# An antibody Fv against a FecR C-terminal domain

The target was a FecR C-terminal domain-containing protein from Pseudomonadota. Its site combined a helical stretch bearing acidic and hydrophobic side chains with neighboring strands and loops.

Target sequence: MLAFDGETLNEAIAQVSQQTGWRFELADPALGDMRVGGYVHADPEAFIELMSLSLDLEARREGDRRVILSRRS

Starting Fv: VH: EVQLLESGGGLVQPGGSLRLSCAASGFTLSDYSMMWVRQAPGKGLEWVSGIYSLSGSTVYADSVKGRFTISRDNSKNTLYLQMNSLRAEDTAVYYCAYYFFGSSSNDLIAIWGQGTMVTVSS VL: DIQMTQSPSTLSASVGDRVTITCRASQSIHLILAWYQQKPGKAPKLLIYKADTLQSGVPSRFSGSGSGTEFTLTISSLQPDDFATYYCQQILFVRTFGQGTKVEIK

The two are predicted to dock like this:
């Protein structure tokens, strides 16, 4: 399980990538300063759900084990 | 129209097995994380198991771990719950479910089936 | 796992009453909480997600509030259609439910 309590999105991505082996990238680098909260399994989809629910981000899978996060249109 | 339809419930003896099915229509099941939720007669909702869409990883409640197996067959657009070593306390209506953001992006859509009854009784 | 505890377990109320139901999480879940309504013999119906966001088609007398570990569901003026059981749920992938609150006719 991963727990976030105010980490930046950049910090959260680093943790998730380390634990899952998936790579997360931000379409807009300014997103990296957003604050993350929540409690999820160490799984790429669990993190994507957290990003969608808490930060209103959307995810696009690019190639193998790579996800790009962007603002929801 | 998006729908989930559970089947495979019935009466079984303690120690027996059942396989529940959840047929999805109107969407591609493998694009979403799916879960099983049960409700014993007159009791509250209990999350049982889930499967992640991307990794395919499975998660189980402690009460069913080692006895139940969640799986999916993407060619049939169907979710399964294999229930082994059934006990009287497993008696419940079993729902399959998931949620997702709709195409208008601001609503969360929660999708539940109608449920299938499992009775474990001597 | 995160435990979700609801109070009260049963609530007796009359049409027109203001009803408040509380849900507590064993750890911070920030805003990742949903409220469901369930009537006998029916699957649960989503009312509120992200603690305070009303699902489309849900009457405005329903509202949610809270963050972190403590959340409330409020029905501002109870209607006959609102007698049901209400559940909170943390809505990440291990999606634990509260034990439920039954709202009954007084």
């Amino acid at each position: 399980m991963l727990a976030f309590d105010g980490e930046t999105l950049n910090e959260a991505i680093a943790q998730v990538s380390q634990q899952t082996g998936w790579r997360f990238e931000l379409a807009d680098p300014a997103l990296g300063d957003m604050r993350v909260g929540g409690y999820v399994h160490a799984d790429p989809e669990a993190f994507i759900e957290l990003m969608s629910l808490s930060l209103d981000l959307e995810a696009r899978r690019e190639g193998d084990r790579r996800v790009i996060l962007s603002r929801r249109s | 129209e998006v729908q989930l339809l559970e089947s495979g419930g019935g009466l079984v003896q303690p120690g027996g097995s059942l396989r529940l099915s959840c047929a999805a229509s109107g969407f591609t099941l493998s694009d979403y994380s799916m879960m099983w939720v049960r409700q014993a007669p007159g009791k509250g909702l209990e999350w049982v198991s889930g499967i992640y869409s991307l990794s395919g990883s499975t998660v189980y409640a402690d009460s069913v771990k080692g006895r139940f197996t969640i799986s999916r067959d993407n060619s049939k657009n169907t979710l399964y719950l294999q229930m082994n070593s059934l006990r009287a306390e497993d008696t419940a209506v079993y729902y399959c479910a998931y949620y997702f953001f709709g195409s208008s992006s601001n609503d969360l859509i929660a999708i539940w089936g109608q449920g299938t009854m499992v009775t474990v009784s001597s | 796992d995160i435990q979700m505890t609801q109070s009260p377990s049963t609530l007796s109320a009359s049409v027109g009453d203001r009803v408040t139901i509380t849900c507590r999480a064993s750890q911070s879940i920030h805003l990742i909480l949903a409220w469901y309504q369930q009537k006998p013999g029916k699957a649960p119906k989503l009312l509120i997600y992200k603690a305070d966001t009303l699902q489309s088609g849900v009457p405005s007398r329903f509202s949610g509030s809270g963050s972190g570990t403590e959340f409330t569901l409020t029905i501002s003026s109870l209607q006959p259609d609102d007698f049901a059981t209400y559940y909170c749920q943390q809505i990440l992938f291990v999606r634990t439910f509260g034990q439920g609150t039954k709202v009954e006719i007084k």

Numbering ran sequentially along each chain, not by an antibody scheme. Structures and effects alike came from a computer model's assessment of the interface, not from measurement. Each trial was compared with the incumbent, the best design up to that point.

## The two CDR3 loops

The first trial, heavy-chain p.Phe101Glu + p.Ser105Tyr with light-chain p.Phe93Arg + p.Val94His, was expected to give a weaker binder. Heavy-chain Phe101 had rested against target Ser52, Leu53 and Arg72, and light-chain Val94 against target His41; the other replaced residues had made little contact. The variant could not be placed reliably, so no mutation could be singled out. The starting design remained the incumbent.

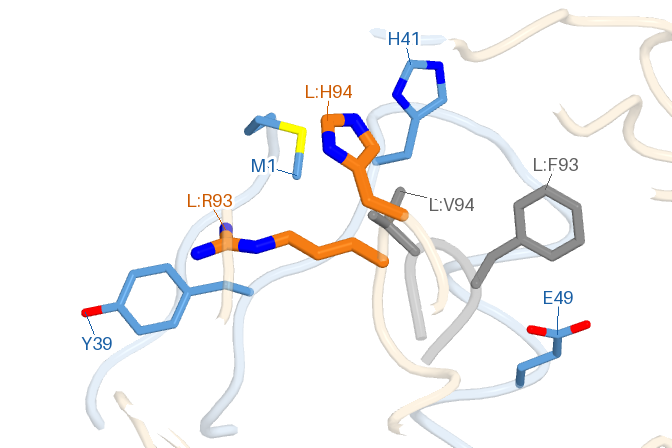
Light-chain p.Phe93Arg + p.Val94His near target Met1, Tyr39, His41 and Glu49, with old side chains gray, new ones orange and target residues blue. The close-ups each come from a single predicted structure, whose polar contacts are dashed; the description keeps to bonds found in a majority of the models.

## Around target Glu45 and His41

Heavy-chain p.Ser53Arg with light-chain p.Thr53Lys was expected to bind more weakly and was dropped. Heavy-chain Ser53 had hydrogen-bonded to target Glu45 through both backbone and side chain, whereas light-chain Thr53 had no regular partner. The predicted docking was too uncertain to explain the loss.

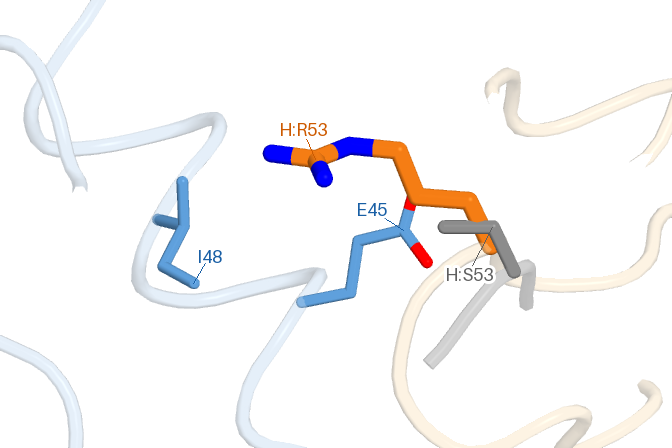
Heavy-chain p.Ser53Arg, laid onto the earlier pose, beside target Glu45 and Ile48.

With heavy-chain p.Ser53Arg + p.Leu54Trp, a stronger binder was expected, and it became the incumbent. Arg53 formed a salt bridge to target Glu45, and both positions kept their backbone hydrogen bonds to it. Leu54 had touched target Trp22 and Glu45; the broader indole also reached Ile48, Ala59 and Arg61. Charge pairing and added burial plausibly both helped, and arginine alone was evidently no obstacle.

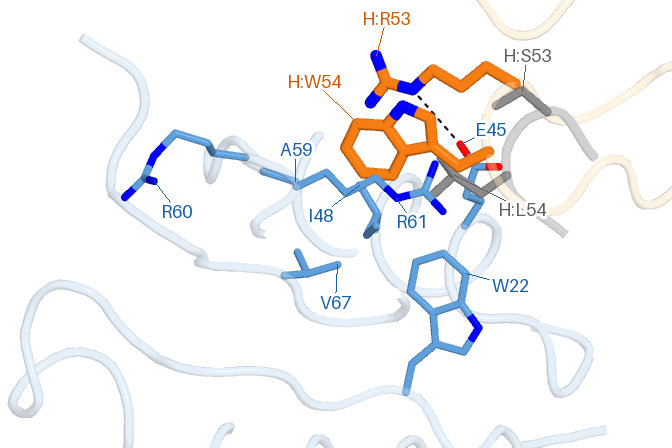
Heavy-chain p.Leu54Trp + p.Ser53Arg among target Trp22, Glu45, Ile48, Ala59 and Arg61.

Heavy-chain p.Ser33Asn with light-chain p.Phe93Leu also yielded an expected stronger binder, and both were retained. Heavy-chain Asn33 only grazed target Glu45 and Glu49, much as serine had grazed Glu45. Light-chain Leu93 added target Val40 and His41 to the Met1 contact made by phenylalanine. The branched side chain may have fitted better, although its effect was not isolated.

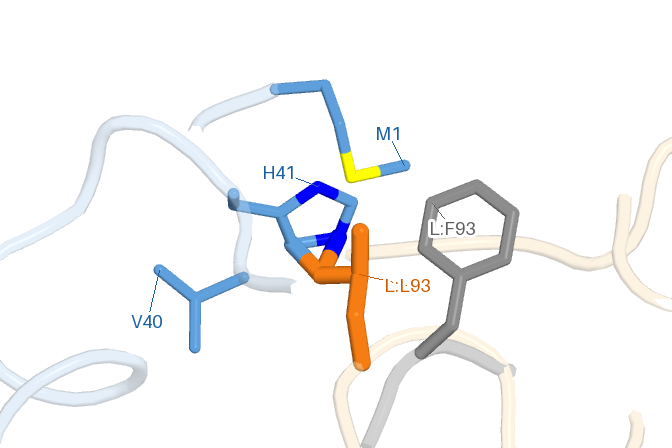
Light-chain p.Phe93Leu beside target Met1, Val40 and His41.

A much weaker binder was expected from heavy-chain p.Tyr52Gly + p.Ser55Pro, which was rejected. Tyr52 had covered target Asp43, Glu45 and Ala46, while Ser55 had hydrogen-bonded to Glu45 through backbone and hydroxyl. No dependable pose emerged, but glycine offered no ring and proline neither an amide hydrogen nor a hydroxyl, which probably undermined the loop's hold.

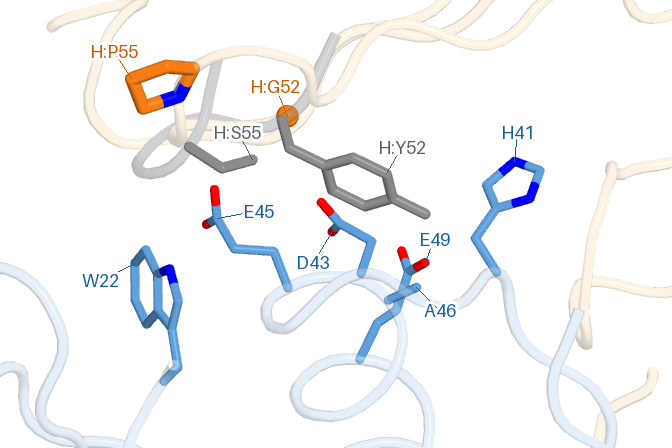
Heavy-chain p.Tyr52Gly + p.Ser55Pro, laid onto the earlier pose, near target Asp43, Glu45 and Ala46.

## The helix face and its borders

Heavy-chain p.Tyr99Asp with light-chain p.Leu92Tyr was set aside as an expected far weaker binder. Heavy-chain Tyr99 had hydrogen-bonded to target Glu49 and leaned on Leu53; aspartate did neither and brought negative charge toward an acidic surface. Light-chain Tyr92 kept leucine's contact with target Leu50, adding Leu53 and a hydrogen bond to the Tyr39 backbone. Those gains apparently could not offset the losses, which included light-chain His30's hold on target Gly37 and Gly38.

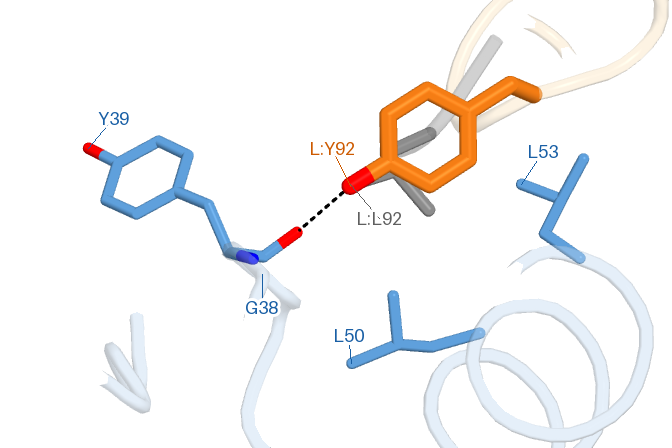
Light-chain p.Leu92Tyr near target Gly38, Tyr39, Leu50 and Leu53.

Heavy-chain p.Ser55Trp + p.Ser57Asn + p.Phe101Asn with light-chain p.Ser28Phe was likewise expected to bind far more weakly and was discarded. Heavy-chain Trp55 spread across target Trp22, Pro44, Ile48 and Arg61 but gave up serine's side-chain bond to Glu45, while Asn57 preserved a hydrogen bond to Asp43. Heavy-chain Asn101 left target Leu53, and light-chain Phe28 lost a faint contact with Tyr39. Removing the ring at position 101 was one plausible cost among several.

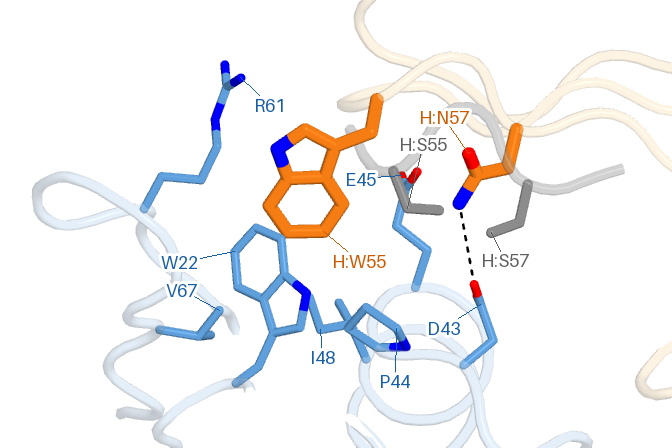
Heavy-chain p.Ser55Trp + p.Ser57Asn near target Trp22, Asp43, Pro44, Glu45, Ile48 and Arg61.

The incumbent also survived heavy-chain p.Leu108Phe with light-chain p.Tyr49Arg, an expected much weaker binder. Heavy-chain Leu108 had touched target Leu53, and light-chain Tyr49 had brushed target Arg72; neither replacement held a consistent contact. Lost hydrophobic cover and a positive charge near Arg72 were both possible causes.

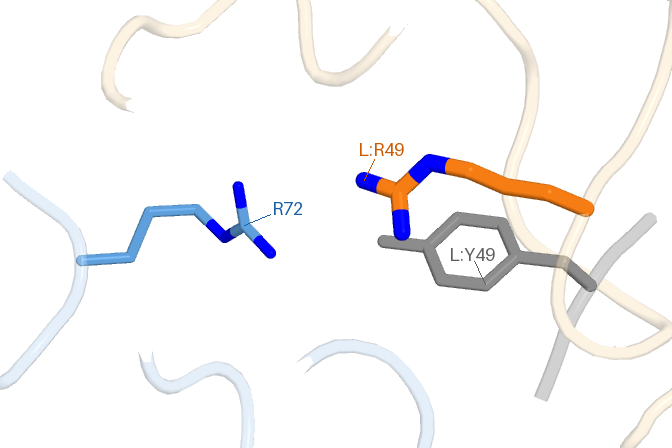
Light-chain p.Tyr49Arg and target Arg72.

## CDR-H2 beside target Trp22

Heavy-chain p.Ser55Thr alone was expected to make a stronger binder and was carried forward. Threonine preserved serine's backbone and side-chain hydrogen bonds to target Glu45 while settling against Trp22, which heavy-chain Trp54 ceased to touch. The extra methyl group probably supplied packing without sacrificing the hydroxyl.

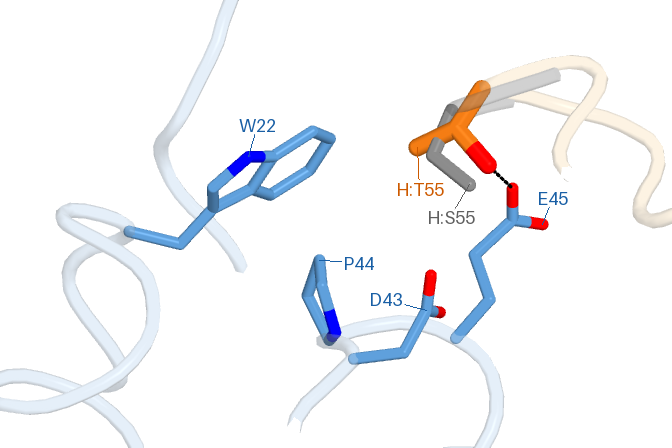
Heavy-chain p.Ser55Thr among target Trp22, Asp43, Pro44 and Glu45.

## The light chain and the glycine-bearing strand

Light-chain p.Ile32His produced an expected weaker binder, so isoleucine stayed. Histidine maintained the contacts with target Leu50 and Ser54 and added a hydrogen bond to the Gly37 backbone. The contacts did not explain the decline; burying a polar ring beside leucine may have cost more than the bond repaid.

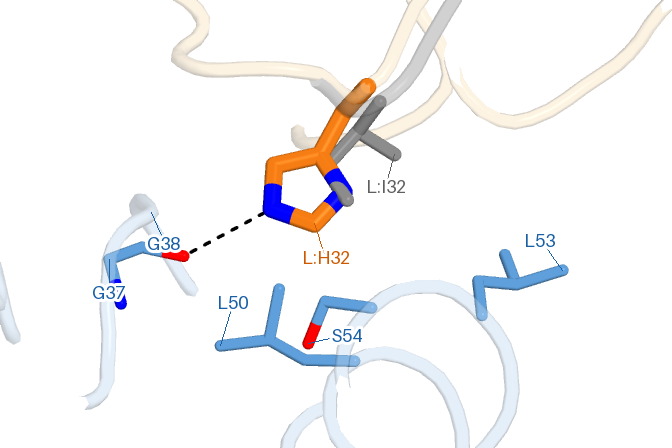
Light-chain p.Ile32His near target Gly37, Leu50 and Ser54.

For heavy-chain p.Tyr52Phe + p.Ser103Asn + p.Ser105Thr with light-chain p.His30Gln, the expectation was a far weaker binder, and none was kept. Heavy-chain Phe52 matched tyrosine's contacts with target Glu45 and Ala46, and positions 103 and 105 had little contact before or after. Light-chain Gln30 still lay over target Gly37 and Gly38 but lacked histidine's Asp5 contact and its hydrogen bonds to the Phe4 and Gly38 backbones. That was the clearest visible loss.

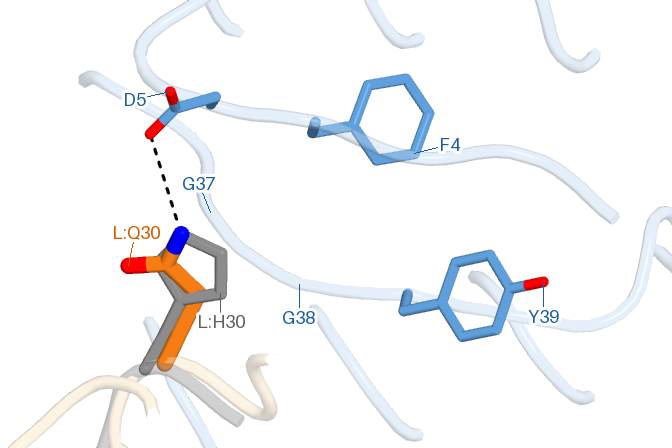
Light-chain p.His30Gln near target Phe4, Asp5, Gly37 and Gly38.

Light-chain p.His30Tyr + p.Ile91Leu + p.Leu92Gln + p.Arg95Lys was expected to be a stronger binder and took over as incumbent. Tyr30 lost the bond to target Gly38 but kept the one to Phe4, and lay across Asp5, Gly37, Gly38 and now Tyr39. Glycines leave a strand's backbone exposed, which can suit a flat ring. Gln92 exchanged contact with target Leu50 for a hydrogen bond to the Tyr39 backbone, while Leu91 and Lys95 preserved the Leu53 contact and Glu49 salt bridge, respectively. Credit belonged to the group.

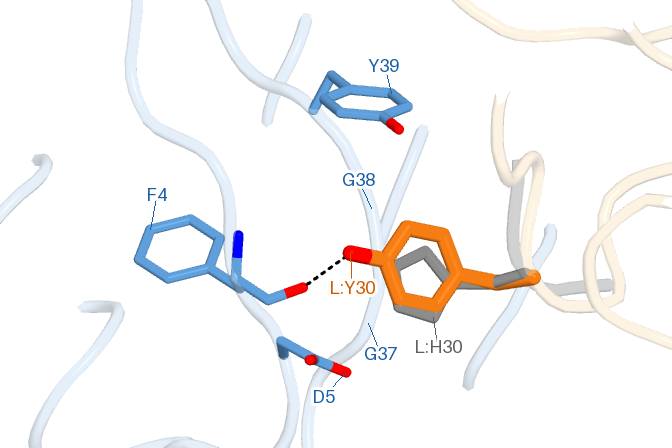
Light-chain p.His30Tyr beside target Phe4, Asp5, Gly37, Gly38 and Tyr39.

## Around target Leu53 and His41

Heavy-chain p.Phe101Glu with light-chain p.Leu93Lys was rejected, being expected to bind much more weakly. Heavy-chain Glu101 abandoned target Ser52, Leu53 and Arg72, and hydrogen-bonded to the Glu49 backbone close to that residue's negative charge. Light-chain Lys93 touched target His41 as leucine had. Repulsion and lost packing were likely causes, and heavy-chain Arg53 also lost its salt bridge to target Glu45.

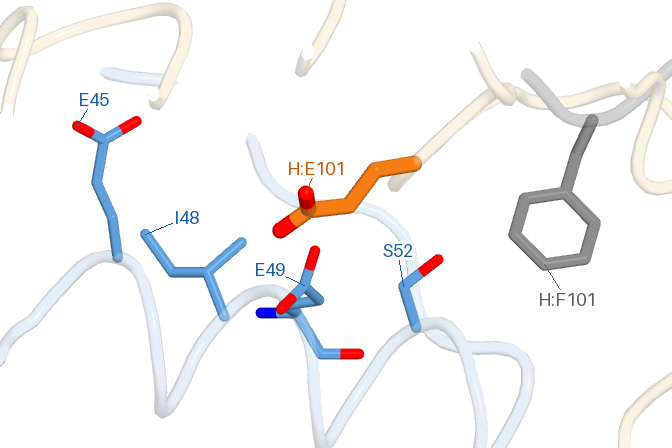
Heavy-chain p.Phe101Glu near target Glu45, Ile48, Glu49 and Ser52, with the old binder laid onto the new pose.

An expected weaker binder resulted from heavy-chain p.Gly56Asn with light-chain p.Leu91Ala, leaving the incumbent in place. Light-chain Ala91 scarcely reached target Leu53, against which leucine had nestled, suggesting an underfilled interface. Heavy-chain Asn56 lost glycine's slight contact with target Glu45, and neighboring Thr55 lost a hydrogen bond to it.

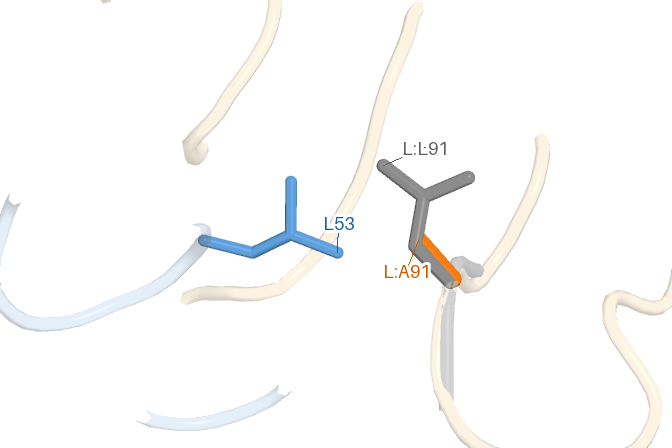
Light-chain p.Leu91Ala and target Leu53.

Light-chain p.Leu93Met was expected to be a comparable binder and was not adopted. Methionine reached target Met1 and Val40 as well as His41, but light-chain Ser28 and Gln92 each lost a contact with target Tyr39. The changes may have canceled out.

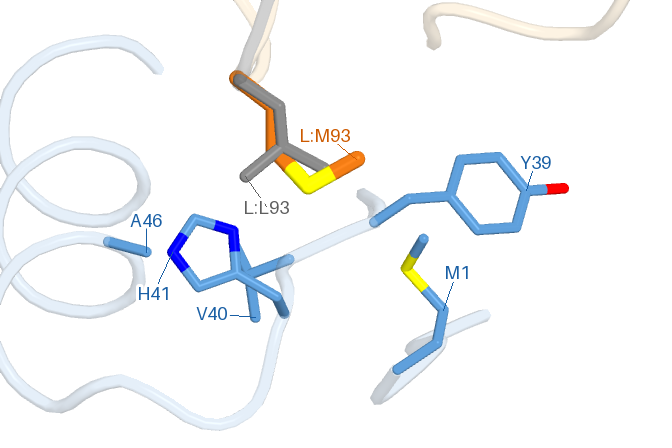
Light-chain p.Leu93Met near target Met1, Tyr39, Val40 and His41.

Heavy-chain p.Phe101Tyr was expected to be a weaker binder, and phenylalanine stayed. Tyrosine still met target Ser52 and Arg72 and hydrogen-bonded to the Ser52 and Leu53 backbones, but no longer packed against Leu53. As with asparagine and glutamate here, polarity seemed a poor substitute for that hydrophobic contact.

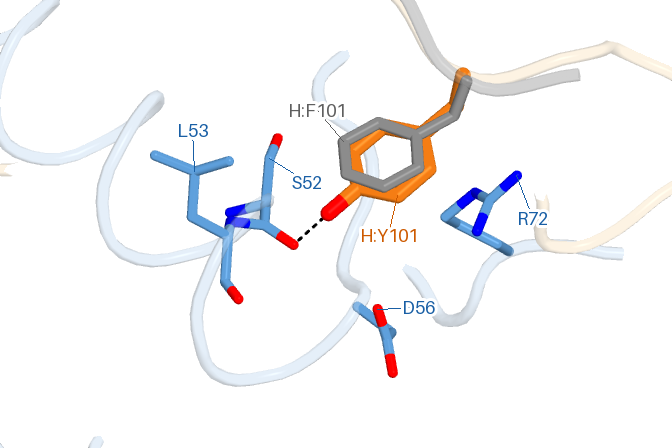
Heavy-chain p.Phe101Tyr near target Ser52, Leu53, Asp56 and Arg72.

## The whole interface

The best design carried heavy-chain p.Ser33Asn + p.Ser53Arg + p.Leu54Trp + p.Ser55Thr and light-chain p.His30Tyr + p.Ile91Leu + p.Leu92Gln + p.Phe93Leu + p.Arg95Lys. Its interface was confidently modeled, and it was expected to be a far stronger binder than the starting Fv.

Final Fv: VH: EVQLLESGGGLVQPGGSLRLSCAASGFTLSDYNMMWVRQAPGKGLEWVSGIYRWTGSTVYADSVKGRFTISRDNSKNTLYLQMNSLRAEDTAVYYCAYYFFGSSSNDLIAIWGQGTMVTVSS VL: DIQMTQSPSTLSASVGDRVTITCRASQSIYLILAWYQQKPGKAPKLLIYKADTLQSGVPSRFSGSGSGTEFTLTISSLQPDDFATYYCQQLQLVKTFGQGTKVEIK

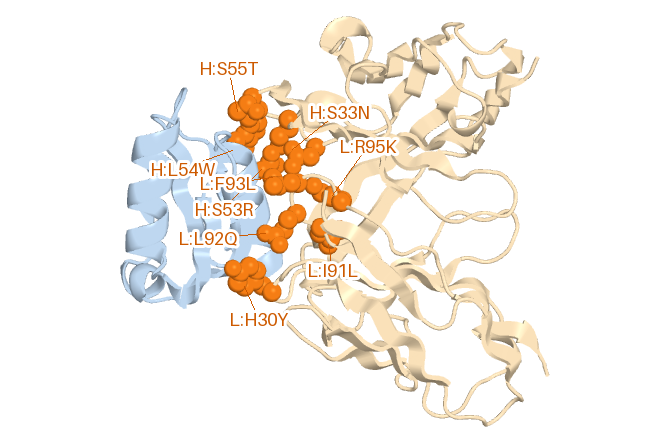
The final complex, with the target pale blue, the binder pale orange and side chains differing from the start as orange spheres.

The predictions favored surrounding target Glu45 with heavy-chain backbone donors, a cation at position 53 and a small hydroxyl-bearing side chain at 55, flanked by aromatic rings at 52 and 54. Target Glu49 was served by heavy-chain Tyr52 and Tyr99 and a cation at light-chain 95.

Target Leu53 called for nonpolar cover from heavy-chain Phe101 and light-chain Ile32 and Leu91. Along the target strand from Gly37 to Tyr39, the favored design placed a hydrogen-bonding ring at light-chain 30 and glutamine at 92. Beside target His41, either leucine or methionine suited light-chain 93.

The predictions argued against acidic residues near target Glu49, proline or glycine replacing the CDR-H2 contact residues, and smaller side chains over target Leu53, although these were tested only in combinations. Single mutations gave the clearest warning: polar replacements at light-chain 32 and heavy-chain 101 were disfavored even when they added hydrogen bonds.